# Editing a helical minibinder against a Sel1 repeat protein

The surface this binder covered was a mostly helical patch, mixing aromatic, aliphatic and charged side chains, on a Sel1 domain repeat-containing protein from Candidatus Amoebophilus asiaticus. Every structure and outcome here came from a prediction model, and no binding was measured.

Target sequence: MYQYGESVDKDYVKVVGWYQKAAAQGLARAQHNLGILYANGRGINKDEEQAVAWHQKAAEQGNMYAQNNLGDMYHKGWGVEKNDIKALKWYERAASQGDAEVQYNLERMYYNGWG

Starting binder, 94 residues: MPKSKKEKELEEAAEEILEILEKKGDLELIVKLLEGLERAIEALDLDYDINRAYYYALVALAEEAEEDEDYEEFTDEEIDEAIKKAIEKVKKEQ

This is the structural model for those sequences.
């Protein structure tokens, strides 16, 4: 029986391959998920710039989770230069789709005067 | 670690199904299966071979499709049931 963690990471290589194929075909769900995998480095070398690029594509197609994640990346400066004005814009677009977690992030931006 | 004969057969069956789905352009189904499996594994806090669970789910869907003469999209219920069966199979192997 192998240790936890090592088996999970190796198992994700094929998962990454399928997300890459689907993302290349323009599927926003796959672009969003590929962005997560790049951000976490599961099955693929961690690359925050690639994570931003894939989240950007999914966000432009209206995927609200990618819009929220892209907001986080601009707010934190992960893979892009920190920019709370852009973070707020992406959070607002995600929030327009009614998700409670996204609404919370937007409220934090207003409360703290970020953006 | 060497794969058993059973694991090799599962992988071969799953790869054939994947080739058919890819040729038909049904990548949305593949993504839905991956998302569902990841969510189930995370929610149950299980230490799984996600590739094997994925292959079991594909085989289960193919078995359901054998009863249908015409091409049809799988329903969310069929996808969820395939995921449930795959998780049960992987749990029994642990």
């Amino acid at each position: 029986m192998y240790q936890y963690g090592e088996s999970v990471d190796k198992d994700y290589v094929k998962v990454v391959g399928w997300y890459q194929k689907a993302a290349a075909q323009g599927l926003a769900r796959a672009q969003h998920n590929l962005g997560i995998l790049y951000a976490n480095g599961r099955g693929i070398n961690k690359d925050e710039e690639q994570a931003v690029a894939w989240h950007q594509k999914a966000a432009e197609q209206g995927n609200m989770y990618a819009q929220n994640n892209l907001g986080d990346m601009y707010h934190k400066g992960w893979g892009v230069e920190k920019n709370d004005i852009k973070a707020l814009k992406w959070y607002e677009r995600a929030a327009s789709q009614g998700d409670a977690e996204v609404q919370y992030n937007l409220e934090r931006m207003y409360y703290n005067g970020w953006g | 670690m060497p794969k058993s004969k059973k694991e090799k057969e599962l992988e071969e069956a799953a790869e054939e199904i994947l080739e058919i789905l890819e040729k038909k352009g049904d990548l949305e189904l593949i993504v839905k299966l991956l998302e569902g499996l990841e969510r189930a594994i995370e929610a149950l806090d299980l230490d799984y071979d996600i590739n094997r669970a994925y292959y079991y789910a594909l085989v289960a869907l193919a078995e359901e499709a054998e009863e249908d003469e015409d091409y049809e999209e799988f329903t969310d219920e069929e996808i969820d049931e395939a995921i449930k069966k795959a998780i049960e199979k992987v749990k029994k192997e642990q």

The model could not confidently place this starting design on the target. Each trial edited the parent sequence, meaning the best binder so far, and was compared with it.

## Trial 1: V31I + E35Q + E38P

These edits all fell in the binder's second helix, which had no reliable contacts yet. The variant was less likely to bind, by the model, and was dropped. Its placement stayed uncertain. Proline tends to disrupt helices, but E38P was not tested alone.

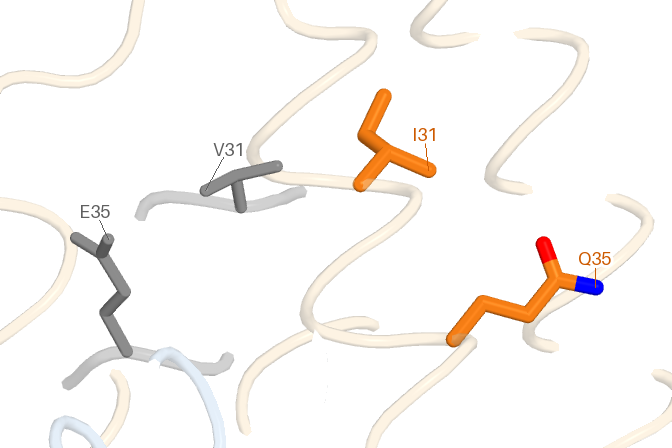
V31I and E35Q, with the old binder overlaid on the new pose, old side chains gray and new ones orange; target residues, blue in these close-ups, are too distant to appear. Dashes in these pictures mark polar contacts in a single prediction; some don't hold up in repeat predictions, and the text doesn't count them.

## Trial 2: D47G

D47 sat in a binder loop, with no contacts that could be trusted. The model rated the variant more likely to bind, and it became the parent sequence. A credible pose emerged, although G47 had no steady hold on the target. Glycine may have let the loop turn more easily.

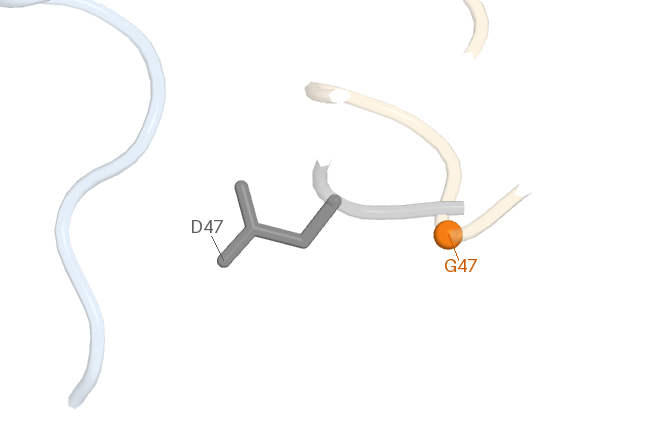
D47G, with the old binder overlaid on the new pose and no target residue nearby.

## Trial 3: V90M

V90, in the binder's fourth helix, had no consistent target contact. With methionine there, the design was predicted to bind more tightly, and the edit was kept. M90 stayed off the interface too, so any benefit was presumably indirect.

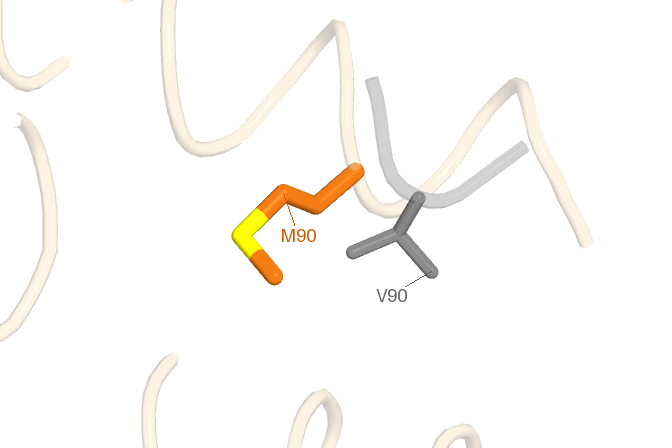
V90M, with the old binder overlaid on the new pose and the target out of range.

## Trial 4: E38M

The binder's E38 lay against target Y12, V15 and Y19, and hydrogen-bonded to Y19. Predicted binding became much weaker, and the edit was rejected. M38 still met both tyrosines but lost V15 and the hydrogen bond. The binder also shifted, breaking the salt bridge from its K3 to target D11. These losses may have mattered in this parent sequence.

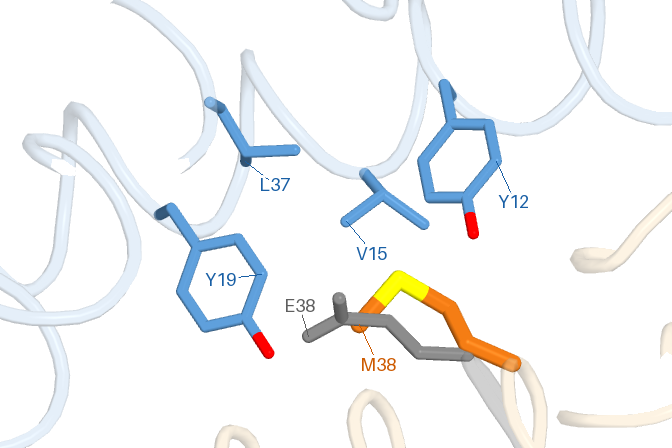
E38M beside target Y12, V15, Y19 and L37.

## Trial 5: Y54F

Y54, on the binder's third helix, did not reliably reach the target. Removing its hydroxyl gave a design predicted to bind more weakly, so the parent sequence stood. F54 made no steady contact either, leaving the drop unexplained.

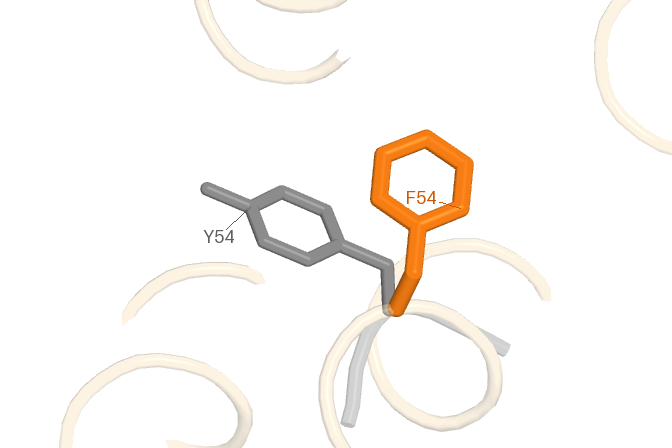
Y54F, with no target residue close enough to draw.

## Trial 6: L34V + E35W + E38L

The binder's L34 nestled against target V15, W18 and Y19. Its E35 formed a salt bridge with target R29, a hydrogen bond with N33 and a backbone hydrogen bond with Y19, while E38 rested on Y12, V15 and Y19. The variant was far less likely to bind, by the model, and was discarded. No dependable pose remained. Shrinking the leucine and removing both carboxylates probably disturbed too much at once.

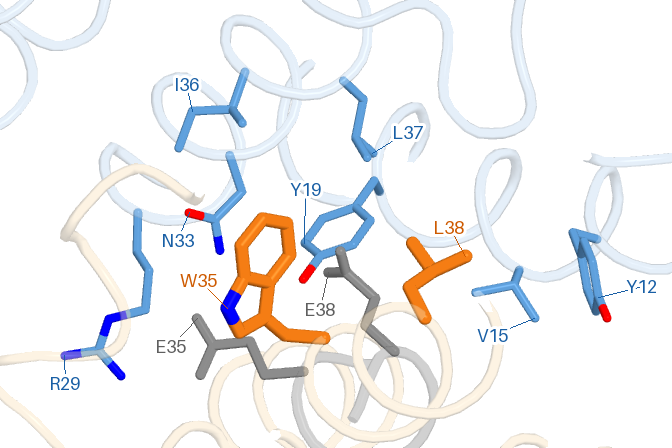
E38L and E35W among target Y12, V15, Y19, R29, N33, I36 and L37.

## Trial 7: E7D

E7, in the binder's first helix, sat near the like charge of target D11. The shorter aspartate was predicted to bind much more weakly and was not kept. D7 lost touch with the target, and the pose moved, separating binder K3 from target D11. Relieving repulsion should have helped, so aspartate's poorer fit in helices may have been responsible.

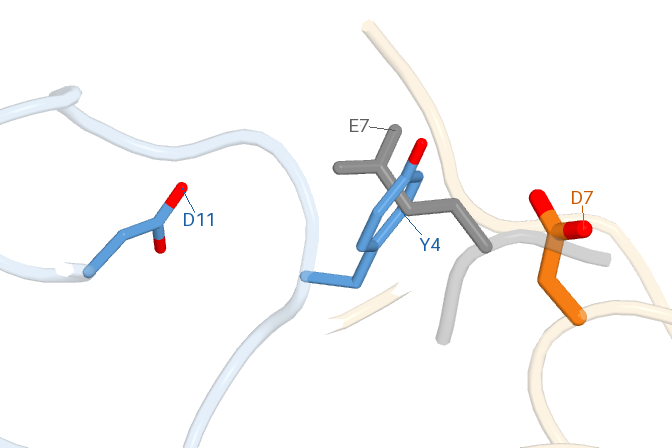
E7D with target Y4 and D11.

## Trial 8: L34F

The binder's L34 occupied the hydrophobic patch of target V15, W18 and Y19. Phenylalanine weakened predicted binding sharply, and leucine stayed. F34 reached the same residues, but the binder shifted and its V31 left target L27. The ring was probably too bulky to sit as leucine had.

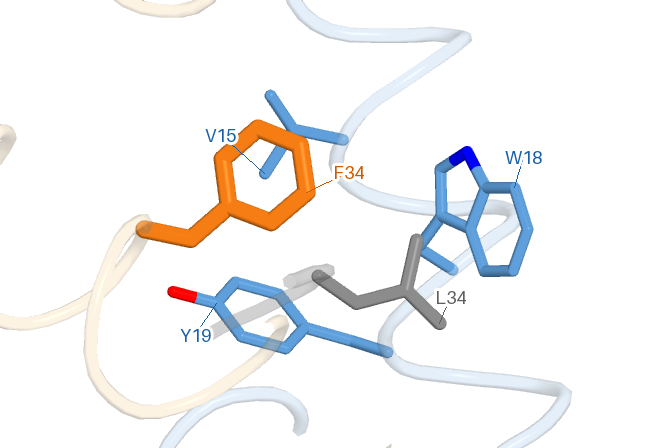
L34F near target V15, W18 and Y19, with the old binder overlaid on the new pose.

## Trial 9: E28S

E28, in the binder's second helix, only grazed target L27. The serine variant was expected to bind far more weakly and was set aside. S28 grazed the same residue, so local contacts offered no explanation. The pose did change, perhaps because serine supports helices less well.

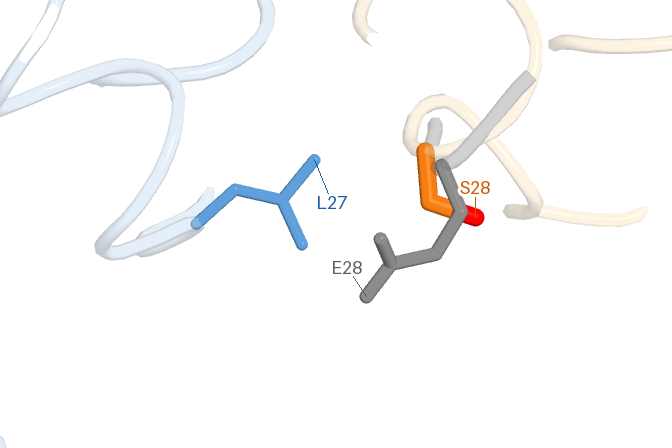
E28S next to target L27.

## Trial 10: L18Q + L34K + E38D

The binder's L18 leaned on target W18, its L34 on V15, W18 and Y19, and its E38 on Y12, V15 and Y19. By the model, binding became much less likely, and the edits were dropped. The variant could not be placed with confidence. Putting polar and charged groups against an aromatic surface was a plausible cause, though no edit was isolated.

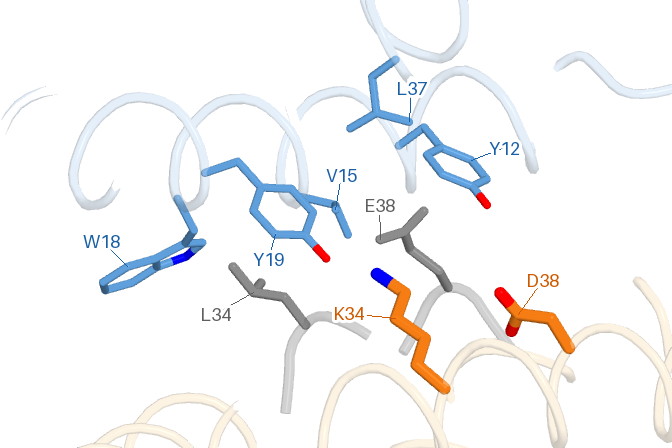
E38D and L34K by target Y12, V15, W18, Y19 and L37, with the variant overlaid on the earlier pose.

## Trial 11: L21I + E38M + Y54F

The binder's L21, in the first helix, and Y54 had no steady target contacts, while E38 still packed against target Y12, V15 and Y19 and hydrogen-bonded to Y19. This combination was predicted to bind more tightly and became the parent sequence.

I21 stayed off the interface, M38 lay against target Y12 and Y19, and F54 brushed W18. The pose shifted, bringing binder L27 onto target W18 and K21, and binder I30 onto W18. E38M and Y54F had each hurt alone, so the edits apparently depended on one another, perhaps through repacking of the helices. L21I was never tried by itself and could not take sole credit.

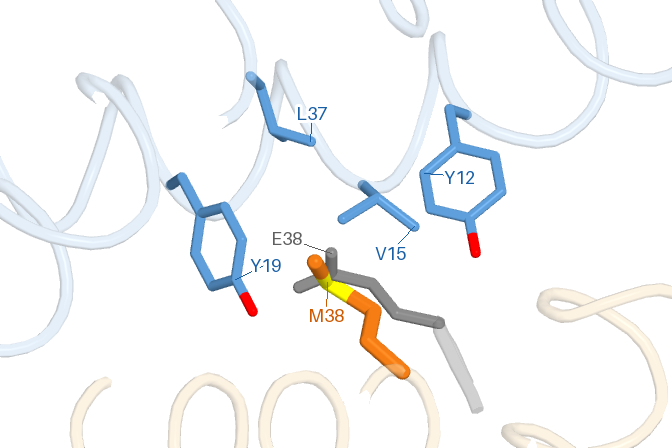
E38M with target Y12, V15, Y19 and L37.

## Trial 12: E81K

E81, on the binder's fourth helix, had no lasting target contact. Reversing its charge left predicted binding about the same, and the edit was not adopted. K81 also stayed clear of the target, which likely explained the indifference.

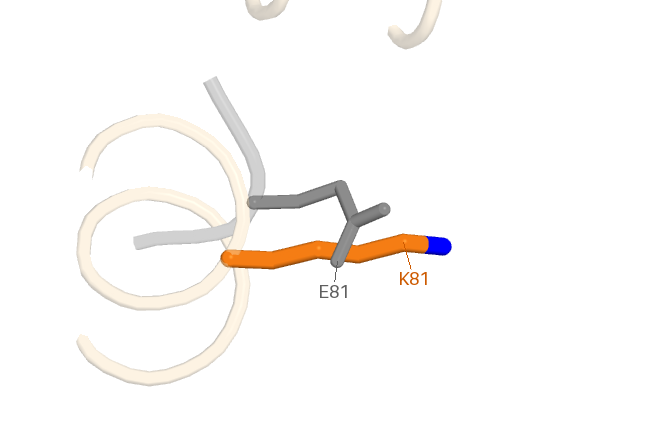
E81K, with no target residue in range.

## Trial 13: L27H

The binder's L27 was tucked against target W18, K21, A22 and Q25. Histidine was predicted to bind much more weakly, so leucine remained. H27 kept A22 and hydrogen-bonded to Q25, but lost W18 and K21. The new polar bond apparently could not repay the lost hydrophobic packing.

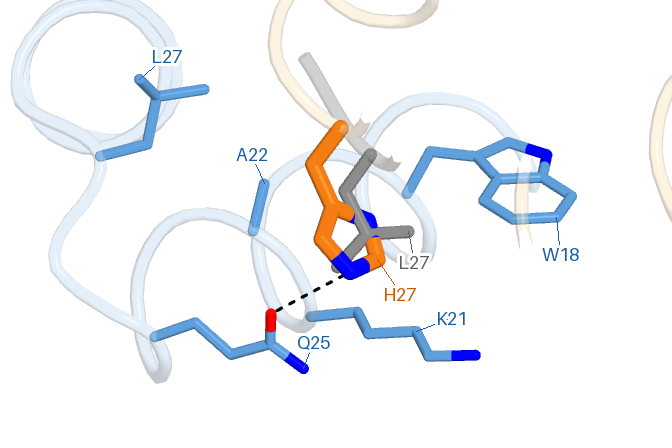
L27H amid target W18, K21, A22, Q25 and L27.

## Trial 14: A40L

A40 belonged to the binder's second helix but did not consistently touch the target. The model found leucine about equally likely to bind, and the parent sequence was retained. L40 gained no steady contact, suggesting the extra bulk added nothing to the interface.

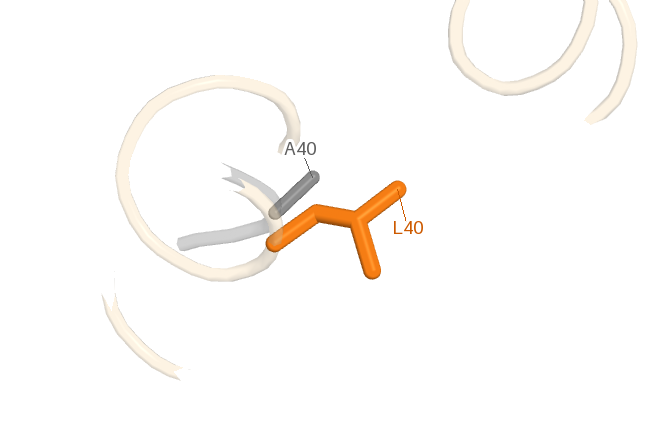
A40L, too far from the target for any of its residues to be drawn.

## Trial 15: E22Y + V31Q + N51Q

The binder's E22 rested on target W18 and formed a salt bridge with K21. Its V31 sat among target Y19, L27, R29 and A30, and its N51 touched K14 and hydrogen-bonded to the backbone of D11. The model judged the variant far less likely to bind, and it was rejected. The pose became unreliable. A lost salt bridge, a polar group in a hydrophobic site or an overlong amide could each have contributed.

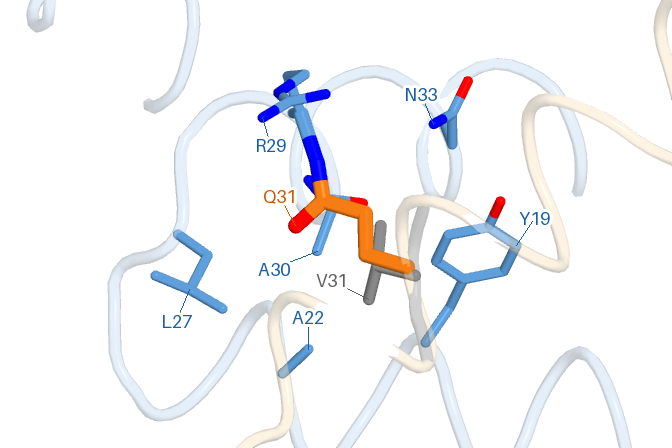
V31Q near target Y19, A22, L27, R29, A30 and N33.

## Trial 16: E35H

The binder's E35 packed against target R29 and N33, with a salt bridge to the arginine, a hydrogen bond to the asparagine and a backbone hydrogen bond to Y19. Histidine made binding much less likely, by the model, and was not kept. No convincing pose survived, probably because histidine could not supply a negative charge opposite R29.

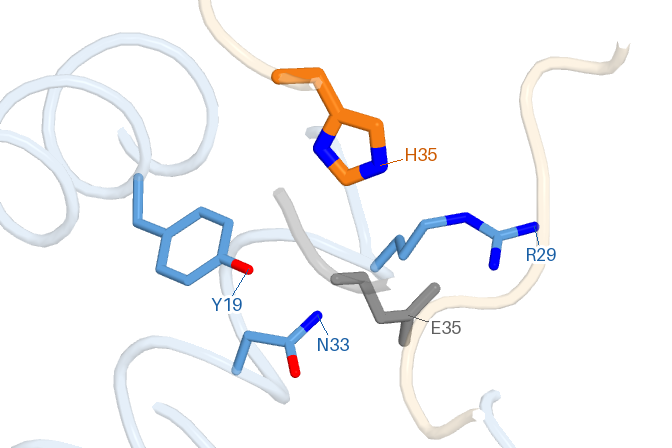
E35H by target Y19, R29 and N33, with the variant overlaid on the earlier pose.

## What this target wants

The best design came from trial 11 and carried L21I + E38M + D47G + Y54F + V90M. It had a confident modelled interface and was far more likely to bind than the start, by the model.

Final binder: MPKSKKEKELEEAAEEILEIIEKKGDLELIVKLLEGLMRAIEALDLGYDINRAFYYALVALAEEAEEDEDYEEFTDEEIDEAIKKAIEKMKKEQ

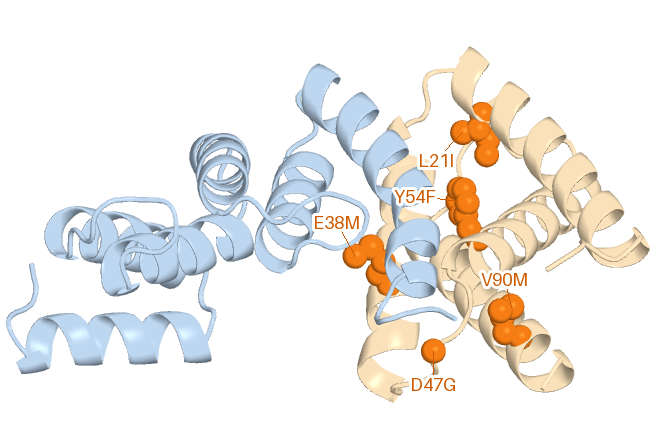
The final complex, with the target pale blue, the binder pale orange and side chains that differ from the start as orange spheres.

The predictions favored aliphatic side chains over the target's V15, W18 and Y19 and their neighbors. The binder's second helix supplied L27, I30, V31 and L34, flanked by L18 and I50. Single edits supported leucine at binder positions 27 and 34. Methionine at 38 covered target Y12 and Y19, but was favored only alongside I21 and F54.

Around that core, the model favored glutamate at binder position 35, facing target R29 and N33. Binder E22 and E42 paired with target K21 and R42, and binder N51 bonded to the target's D11 backbone, though none was tested alone. Away from the interface, G47 and M90 helped.

The predictions argued against a polar ring at binder position 27, a bulkier side chain at 34 and loss of the acid at 35. They also disfavored aspartate at 7 and serine at 28, even though those positions had little hold on the target.